Fitting an antibody to an acidic, partly nonpolar protein surface

A surface that mixes carboxylates with exposed hydrocarbon poses a chemical problem: a binder must cover the nonpolar groups without stripping water from charges it cannot pair. The target here, a bacterial DUF2442 domain-containing protein, presents such a surface to an antibody Fv. All structures and outcomes below are computational predictions, and none comes from an assay.

Target sequence: MVYFVVRTEITNISNHGVWLLSNDRELFLSYDDFPWFRDAPVGKILKVEEPTPDHFYWPDLDVDIGIETIEHPERFPLKFK

Starting binder: VH: EVQLQQSGAELVRPGALVKLSCKASGFTISDYNIHWVKQRPEQGLELIGWIYLQFGLLIYDPKFQDKASITADTSSNTAYLQLSSLTSEDTAVYYCARRYHGKGLYWGQGTTLTVSS VL: DIKMTQSPSSMSASLGESVTITCKASRDIYAELSWYQQKPWKSPKTLIYYATNLEDGVPSRFSGSGSGQDYSLTISSLESDDTATYYCLQQDFYSMTFGSGTKLELK

A model of the two together, with the target as the first chain:
């Protein structure tokens, strides 16, 4: 029997953005595309869940985004005020 | 208790401007993503847009970007939807809604807007 | 752009029966789907979130299923209080698309 471990975690926080590991896949969330991370406390950034496959939730920020948004942020334009 | 209390029904003339309000209680409005949704009879539910004031985020559905203006005021704990250049197509019930821990939406009671000559 | 195709648009059923309402997405939505009940003159009420999770206070005769593009709401042992319009909603932080609704009437 093969034991499967599903891993979802923040692996790096830099001055350019946040790195997310999901199912052996490294995803990058830049501060330009995901501005709520830029000034968020590191503890809130690190607390990420994957309630369903490829759907991510940050409970302390109340932000949920799907993998398509992370990989193709140009398809989901934001209008900042 | 989390509550969204919306302003009362509006009867307005074509070409006018209206500002609908959504007052939050039981939570600080700037800490949550607040959505505005339009519902017409037989047309279903349509997103207008949303505001997340804490992060300075504001999104409009393209259909509404020239019709709607969404704002919020932390001092009154109230979100607003302003609709301009009103026509009969704007006759609808308008809901504000808050995200509920990423699970979906917690809805206000709705505001009926009637645009009539 | 995500399209949500909800069917049927209306249905009639008898007390005690089971009914199933479906929503099909134009692409994989990764179970980012909720089900809502709306009674006449009332705002929508959440039934199911993340496709299968029952909202607190909702009777267990409501159940959700599905993955990928295909999702269903099943209402078993219908009661008169279930007369309402039902909507699916695809949502994440950036996107929100409602199904067209299903009007359920009891005979």
């Amino acid at each position: 029997m093969v034991y499967f471990v599903v891993r979802t975690e923040i692996t790096n926080i830099s001055n350019h953005g946040v790195w997310l590991l999901s199912n052996d896949r490294e995803l990058f969330l830049s501060y330009d595309d995901f501005p709520w991370f830029r000034d968020a406390p590191v503890g809130k950034i690190l607390k990420v869940e994957e309630p369903t496959p490829d759907h991510f939730y940050w409970p302390d920020l109340d932000v949920d985004i799907g993998i398509e948004t992370i990989e193709h942020p140009e398809r989901f334009p934001l209008k900042f005020k | 208790e989390v509550q969204l209390q919306q302003s009362g029904a509006e009867l307005v003339r074509p070409g006018a401007l209206v500002k609908l309000s959504c007052k939050a209680s039981g939570f600080t409005i700037s800490d949550y993503n607040i959505h505005w949704v339009k519902q017409r009879p037989e047309q279903g539910l349509e997103l207008i847009g949303w505001i997340y004031l804490q992060f300075g985020l504001l999104i409009y559905d393209p259909k509404f970007q020239d019709k709607a203006s969404i704002t919020a005021d932390t001092s009154s704990n109230t979100a607003y939807l302003q609709l301009s250049s009103l026509t009969s197509e704007d006759t609808a019930v308008y809901y504000c809604a808050r995200r509920y821990h990423g699970k979906g939406l917690y809805w206000g009671q709705g505001t009926t807007l009637t645009v009539s000559s | 752009d995500i399209k949500m195709t909800q069917s049927p648009s209306s249905m009639s059923a008898s007390l005690g029966e089971s009914v199933t309402i479906t929503c099909k997405a134009s692409r994989d939505i990764y179970a980012e789907l909720s089900w809502y009940q709306q009674k006449p003159w009332k705002s929508p009420k959440t039934l199911i979130y993340y496709a299968t999770n029952l909202e607190d206070g909702v009777p267990s005769r409501f159940s959700g299923s599905g993955s990928g593009q295909d999702y269903s709401l099943t209402i078993s042992s219908l009661e008169s209080d279930d007369t309402a319009t039902y909507y699916c909603l695809q949502q994440d932080f950036y996107s929100m698309t409602f199904g067209s609704g299903t009007k359920l009437e009891l005979k």

Numbering runs sequentially along each chain, and binder positions are labelled heavy or light. Each variant is compared with the parent sequence, meaning the best design so far, which stays in place unless a variant improves on it.

The first variant combines heavy G56V and heavy L58I in CDR-H2. The glycine grazes target F80 and K81, and the leucine rests against K81. As for these mutations, the binder is predicted to end up binding about as well as before. The valine finds no steady partner and the isoleucine only brushes the target's C-terminal tail, so the added branching seems to have little to fill.

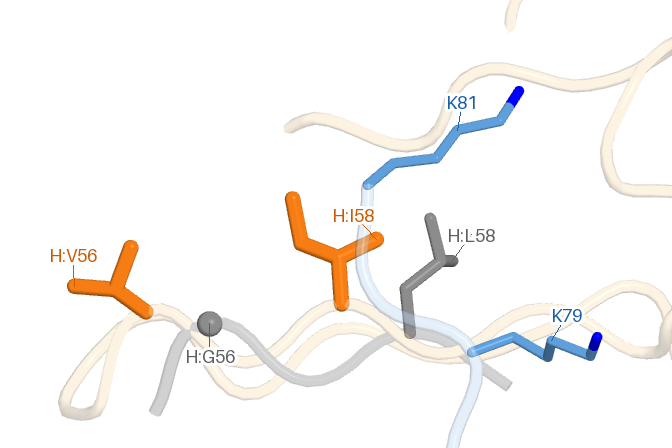
Heavy L58I and G56V near target K79 and K81, with old side chains in gray, new ones in orange and target residues in blue. Throughout, dashed lines are the polar contacts of just the one model drawn; the description keeps to bonds found in a majority of the models.

Light E32R comes with light Y94L. The glutamate lies against target H55, while the tyrosine hydrogen-bonds to the backbone of target D33 and contacts W36, I65, T69, F76 and L78. For binding to the target, the pair is predicted to be beneficial, and it becomes the parent sequence. The arginine stays on H55, the leucine keeps W36 and F76, and light S95 now reaches F76. Removing a negative charge near an acidic surface may help, but neither mutation is tested alone.

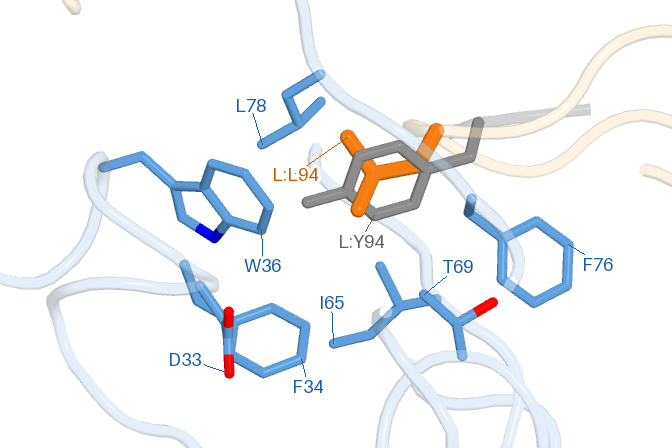
Light Y94L among target D33, F34, W36, I65, T69, F76 and L78.

Heavy I59Q and light R27N alter an isoleucine touching target L78 and an arginine salt-bridged to target E68. This variant is expected to be no different from the parent sequence in binding. The glutamine only skims the tail and the asparagine has no lasting contact. Heavy W50 moves onto L78, which may offset these losses.

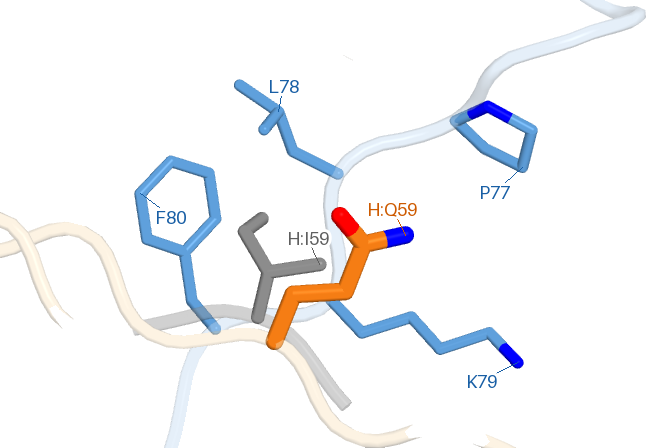
Heavy I59Q beside target P77, L78, K79 and F80.

Heavy L58F is paired with heavy R99D. In the current parent the leucine lies loosely along target K79 to K81, and the arginine forms a salt bridge with target D64. Against the target, the mutations make for an essentially unchanged binder in the model. The salt bridge disappears, while heavy F58 forms a main-chain hydrogen bond with K81 and heavy Y52 and F55 gain contacts. Gains and losses may cancel.

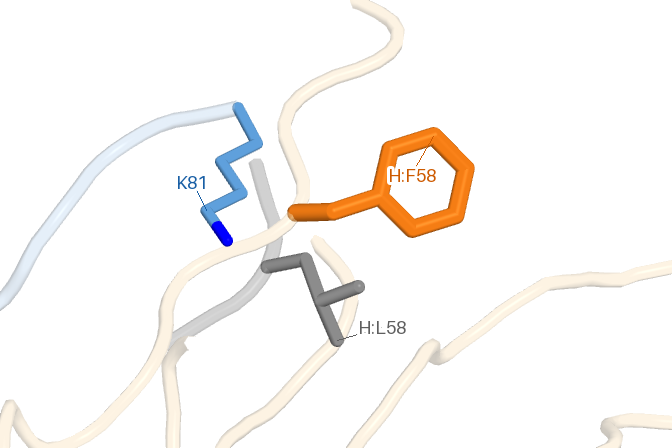
Heavy L58F next to target K81.

Heavy Q54Y and light S95L enlarge a glutamine that grazes target K44 and a serine that touches target F76. The modelled interface after these mutations is plausibly much less stable. The tyrosine hardly reaches target D39, the leucine has no steady contact, and light D92 loses target I65. Extra bulk may disturb CDR-L3, although the heavy-chain mutation could share the blame.

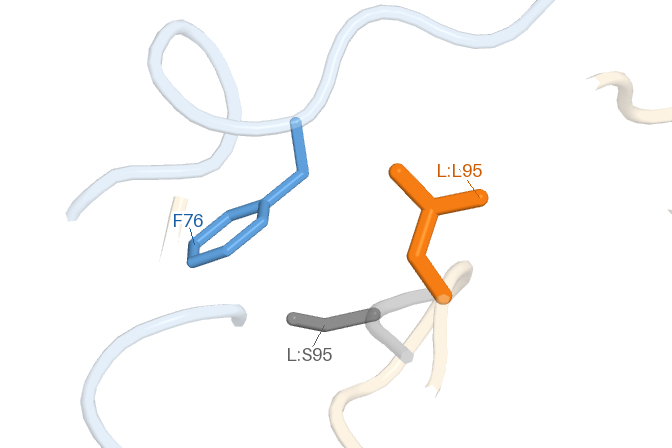
Light S95L near target F76.

Heavy L58F returns with light L94Y, changing the loosely placed heavy leucine and the light leucine on target W36 and F76. As for this combination, predicted binding ends up about where it was. The phenylalanine only brushes K81. The restored tyrosine regains its bond to the target D33 backbone, but light D92 and F93 lose contacts with target D64. Position 94 thus appears to accept either leucine or tyrosine.

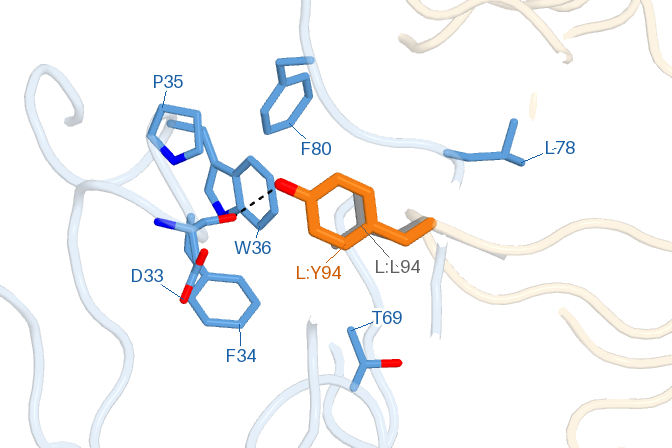
Light L94Y among target D33, F34, P35, W36, T69, L78 and F80.

Heavy H101V accompanies light Y30K. The histidine sits at the edge of target Y57 and D62. The tyrosine contacts target D54 and I67, and its backbone bonds to T52. For binding, the pair is computed to be neutral. The lysine makes a salt bridge with D54 but gives up I67 and T52, while the valine settles against Y57, D62 and D64. One change could be masking the other.

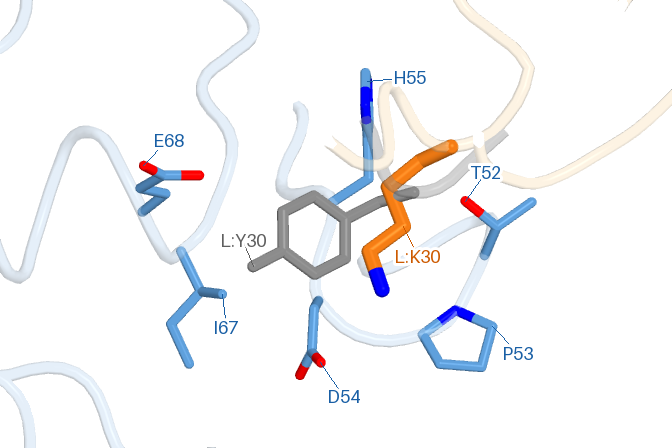
Light Y30K with target T52, P53, D54, H55, I67 and E68.

Heavy L58W and light F93Y change the leucine near the target's tail and a phenylalanine that contacts target W36 and V63 while its backbone bonds to D64. The variant is predicted to bind no differently from the parent sequence. The tryptophan forms a main-chain bond with K81. The tyrosine keeps W36 and a main-chain bond to D64, and exchanges V63 for F80, apparently an even trade.

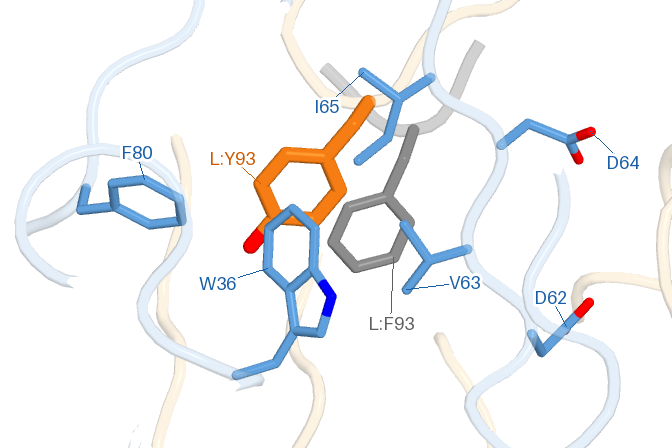
Light F93Y with target W36, D62, V63, D64, I65 and F80.

Light F93Y is then made alone, at the same phenylalanine on target W36, V63 and D64. Against the target, it makes for a binder of about the same predicted strength. The tyrosine bonds to the target D33 backbone and contacts F34, W36 and F80, but light L94 loses W36 and light D92 loses D64. The hydroxyl seems to rearrange the loop's contacts without net profit.

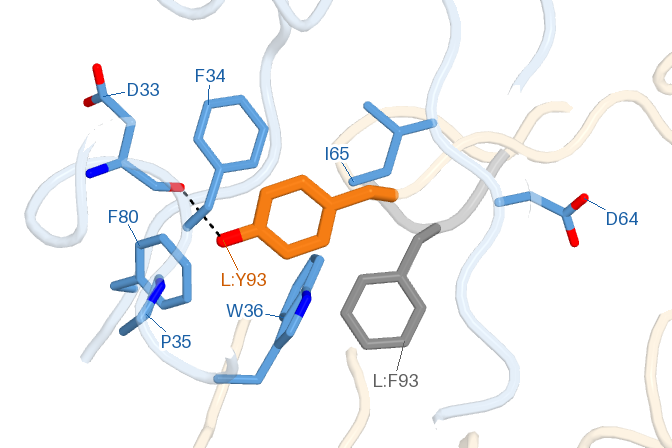
Light F93Y with target D33, F34, P35, W36, D64, I65 and F80.

Light D92G and light F93L replace that same phenylalanine and its neighbor, an aspartate that touches target D64 and I65 and bonds to the G66 backbone. The interface after these mutations is predicted to be far less stable. The model cannot place this binder with confidence, so no new contacts can be described. Losing a polar anchor and a ring together, while adding a flexible glycine, may unsettle CDR-L3.

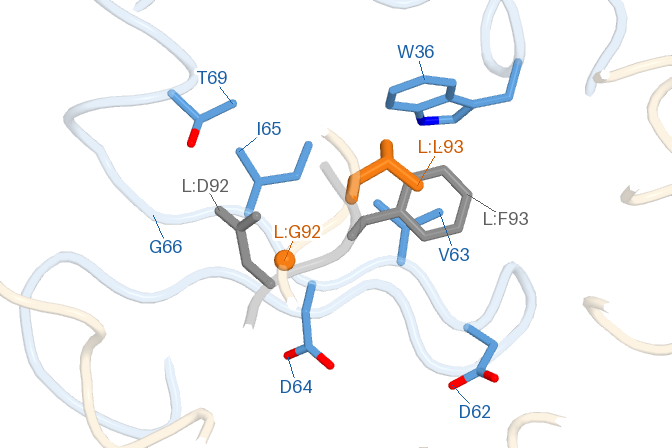
Light F93L and D92G with target W36, D62, V63, D64, I65, G66 and T69.

Heavy L58E and heavy H101R put charges at two lightly engaged positions, the leucine by target K79 to K81 and the histidine by target Y57 and D62. As for this pair, the binder ends up with better predicted binding, and both mutations are carried forward. The glutamate forms a main-chain bond with K81, heavy Y60 forms one with K79, and the arginine's backbone bonds to D62. Similar bonds appear in neutral variants, so charge complementarity is the likelier explanation: an acid by the lysine-bearing tail and a base by the aspartates. The share due to each is unknown.

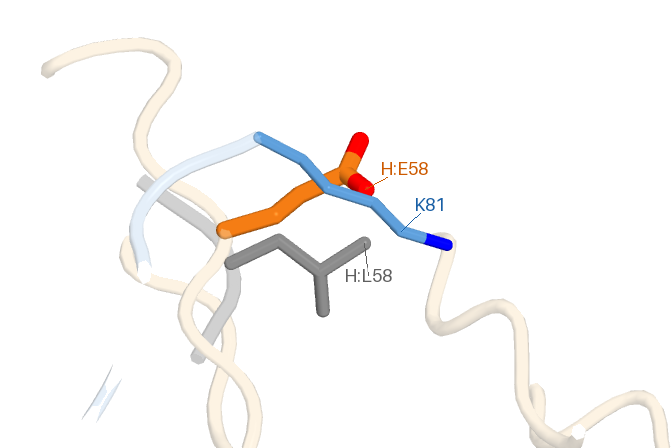
Heavy L58E beside target K81.

Light R32Y is combined with light F93L. The arginine touches and hydrogen-bonds to target H55, and the phenylalanine still lies on target W36 and V63. For binding, the combination is predicted to be detrimental. The tyrosine contacts H55 and bonds to D64. The leucine keeps W36 and a main-chain bond to D64 but exchanges V63 for I65, and light L94 loses W36. Both variants carrying F93L fare poorly, suggesting that a ring suits this position, though neither isolates it.

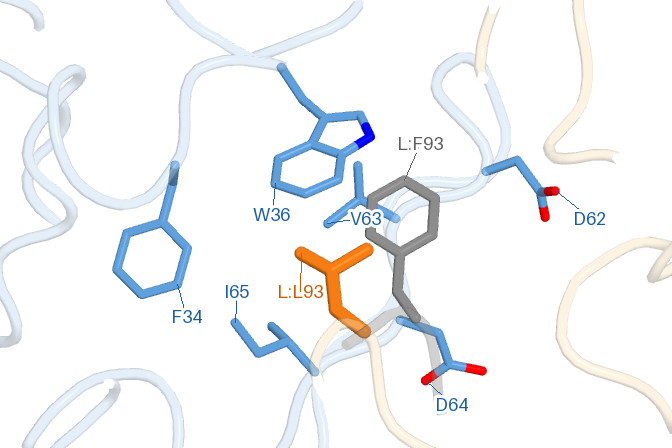
Light F93L with target F34, W36, D62, V63, D64 and I65.

Heavy I59D and light R27K alter the isoleucine, now spanning target L78, K79 and F80, and the arginine paired with target E68. This variant is a weaker binder than the parent sequence in the prediction. The lysine preserves the salt bridge, but the aspartate only skims K79, and heavy L47, L57 and E58 also lose contacts. Since glutamine was tolerated earlier, the likely fault is a short, charged side chain against the tail's nonpolar residues.

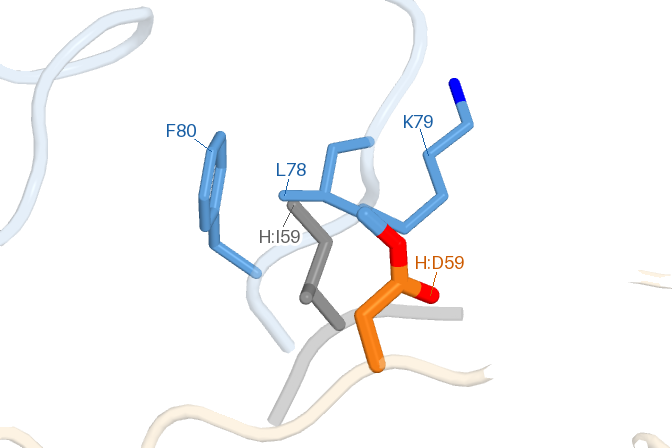
Heavy I59D beside target L78, K79 and F80.

Light R32I, made alone, replaces the arginine bonded to target H55. Against the target, it makes for a better binder by prediction, and it joins the parent sequence. The isoleucine keeps contact with H55 and adds I65, while heavy R99 gains a salt bridge with target D62 and light Y30 regains its backbone bond to T52. A compact hydrocarbon probably fits here at less cost in lost hydration, so a positive charge is not needed.

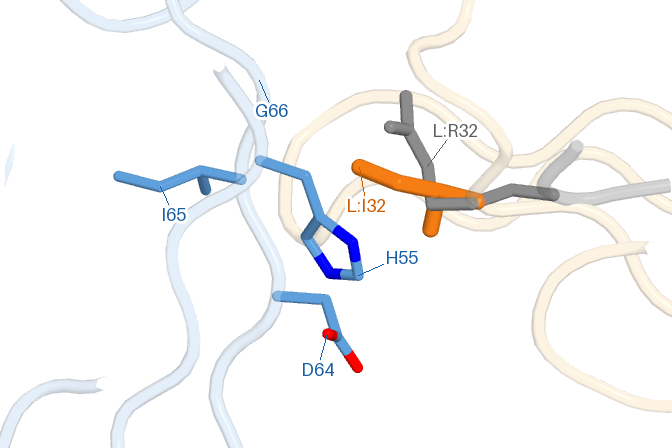
Light R32I with target H55, D64, I65 and G66.

Light Y50H comes with light S95Y. The tyrosine covers target P51, H55 and D64 and hydrogen-bonds to D64, while the serine touches target F76. The computed interface after these mutations is plausibly less stable. The histidine retains H55 and D64 but loses P51, and the new tyrosine reaches F76 and L78. The smaller ring at 50 or, once again, bulk at 95 could be responsible.

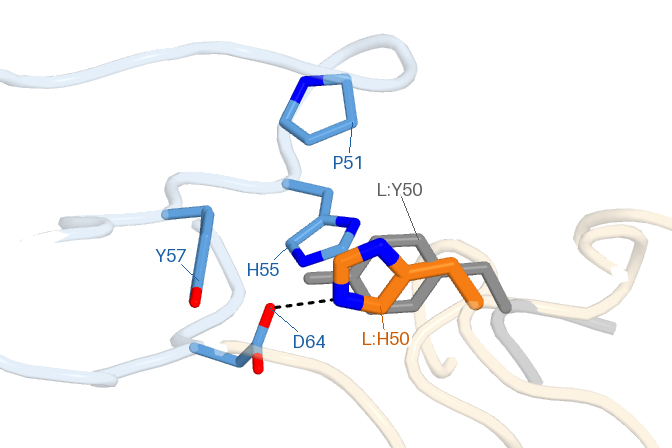
Light Y50H with target P51, H55, Y57 and D64.

Light Y30R changes a tyrosine that now spreads over target D54, H55, G66, I67 and E68, with its backbone bonded to T52. As for this mutation, the binder is expected to end up binding worse. The arginine holds only D54, through a salt bridge, and heavy R99 loses D62. An ion pair seems a poor substitute for the ring's broad coverage.

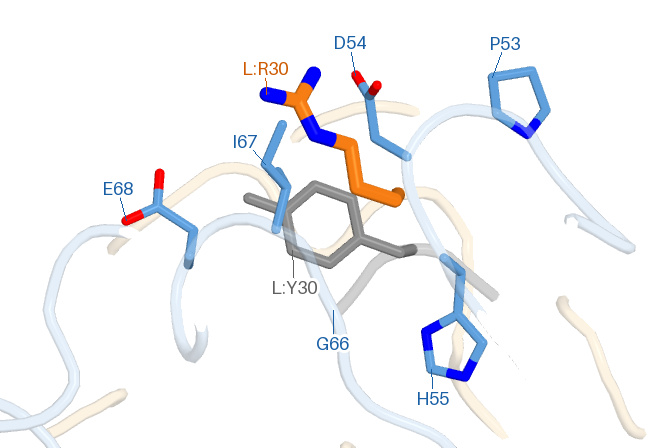
Light Y30R with target P53, D54, H55, G66, I67 and E68.

Light Y30K and light L94I change that same tyrosine and the leucine on target W36, T69 and F80. For binding, the pair is predicted to be strongly detrimental. The lysine likewise keeps only D54. The isoleucine retains W36 and T69, but several heavy-chain contacts with the tail vanish. Y30K was tolerated earlier alongside heavy H101V, so the ring may matter more in this parent, or branching at 94 may add its own cost.

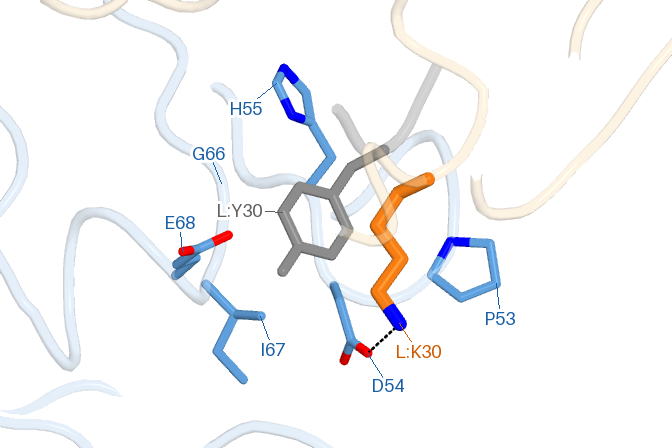
Light Y30K with target P53, D54, H55, G66, I67 and E68.

Light D92H replaces the aspartate that touches target I65 and hydrogen-bonds to T69 and the G66 backbone. The variant is predicted to be a much weaker binder than the parent sequence. The histidine keeps both bonds and reaches F76, but I65 loses contact with both this position and light I32. The larger ring may spoil a close fit, although these modest shifts do not fully explain so large a drop.

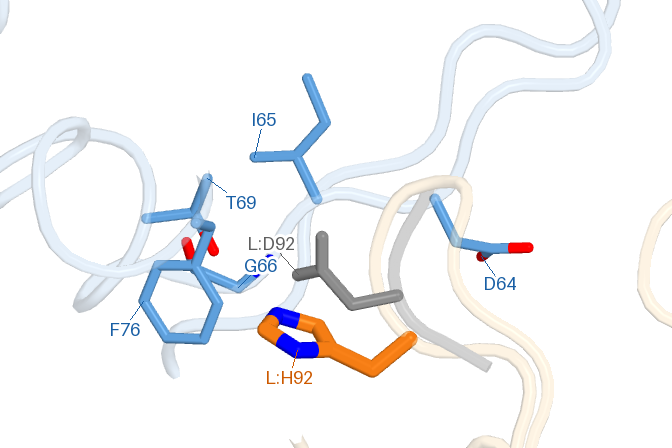
Light D92H with target D64, I65, G66, T69 and F76.

The best design overall is the parent sequence established by light R32I. Relative to the start it carries heavy L58E and H101R and light E32I and Y94L. It is predicted to bind far better, with a confidently modelled interface.

Final binder: VH: EVQLQQSGAELVRPGALVKLSCKASGFTISDYNIHWVKQRPEQGLELIGWIYLQFGLEIYDPKFQDKASITADTSSNTAYLQLSSLTSEDTAVYYCARRYRGKGLYWGQGTTLTVSS VL: DIKMTQSPSSMSASLGESVTITCKASRDIYAILSWYQQKPWKSPKTLIYYATNLEDGVPSRFSGSGSGQDYSLTISSLESDDTATYYCLQQDFLSMTFGSGTKLELK

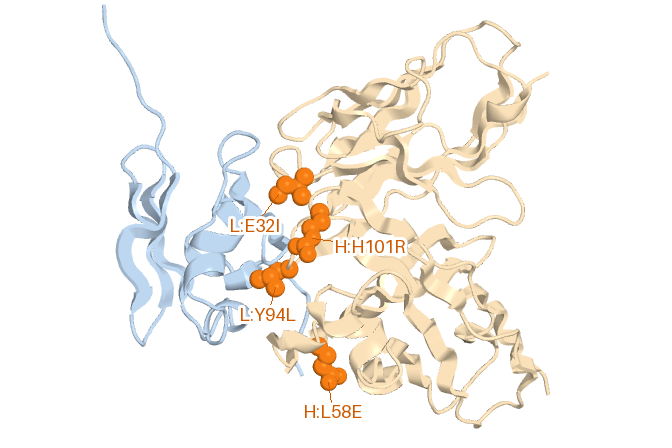
The final complex, with the target in pale blue, the binder in pale orange and side chains that differ from the start as orange spheres.

For this target, the predictions favor a CDR-L3 that fits closely against target W36 and the stretch from V63 to T69: aspartate at light 92, phenylalanine or tyrosine at 93, leucine or tyrosine at 94, and probably a small residue at 95. Nearby, they favor isoleucine at light 32 against target H55 and I65, and tyrosines at light 30 and, less certainly, light 50. On the heavy chain, the favored design sets arginines at 99 and 101 near target D62 and D64, and lays glutamate 58 and isoleucine 59 along the target's tail.

The changes to avoid are replacing light D92 and trading the light Y30 ring for a charge. Paired mutations also caution against leucine at light 93, bulk at light 95 and aspartate at heavy 59. Although the site is acidic, the predictions favor broad, well-fitted contact over an extra salt bridge bought at its expense.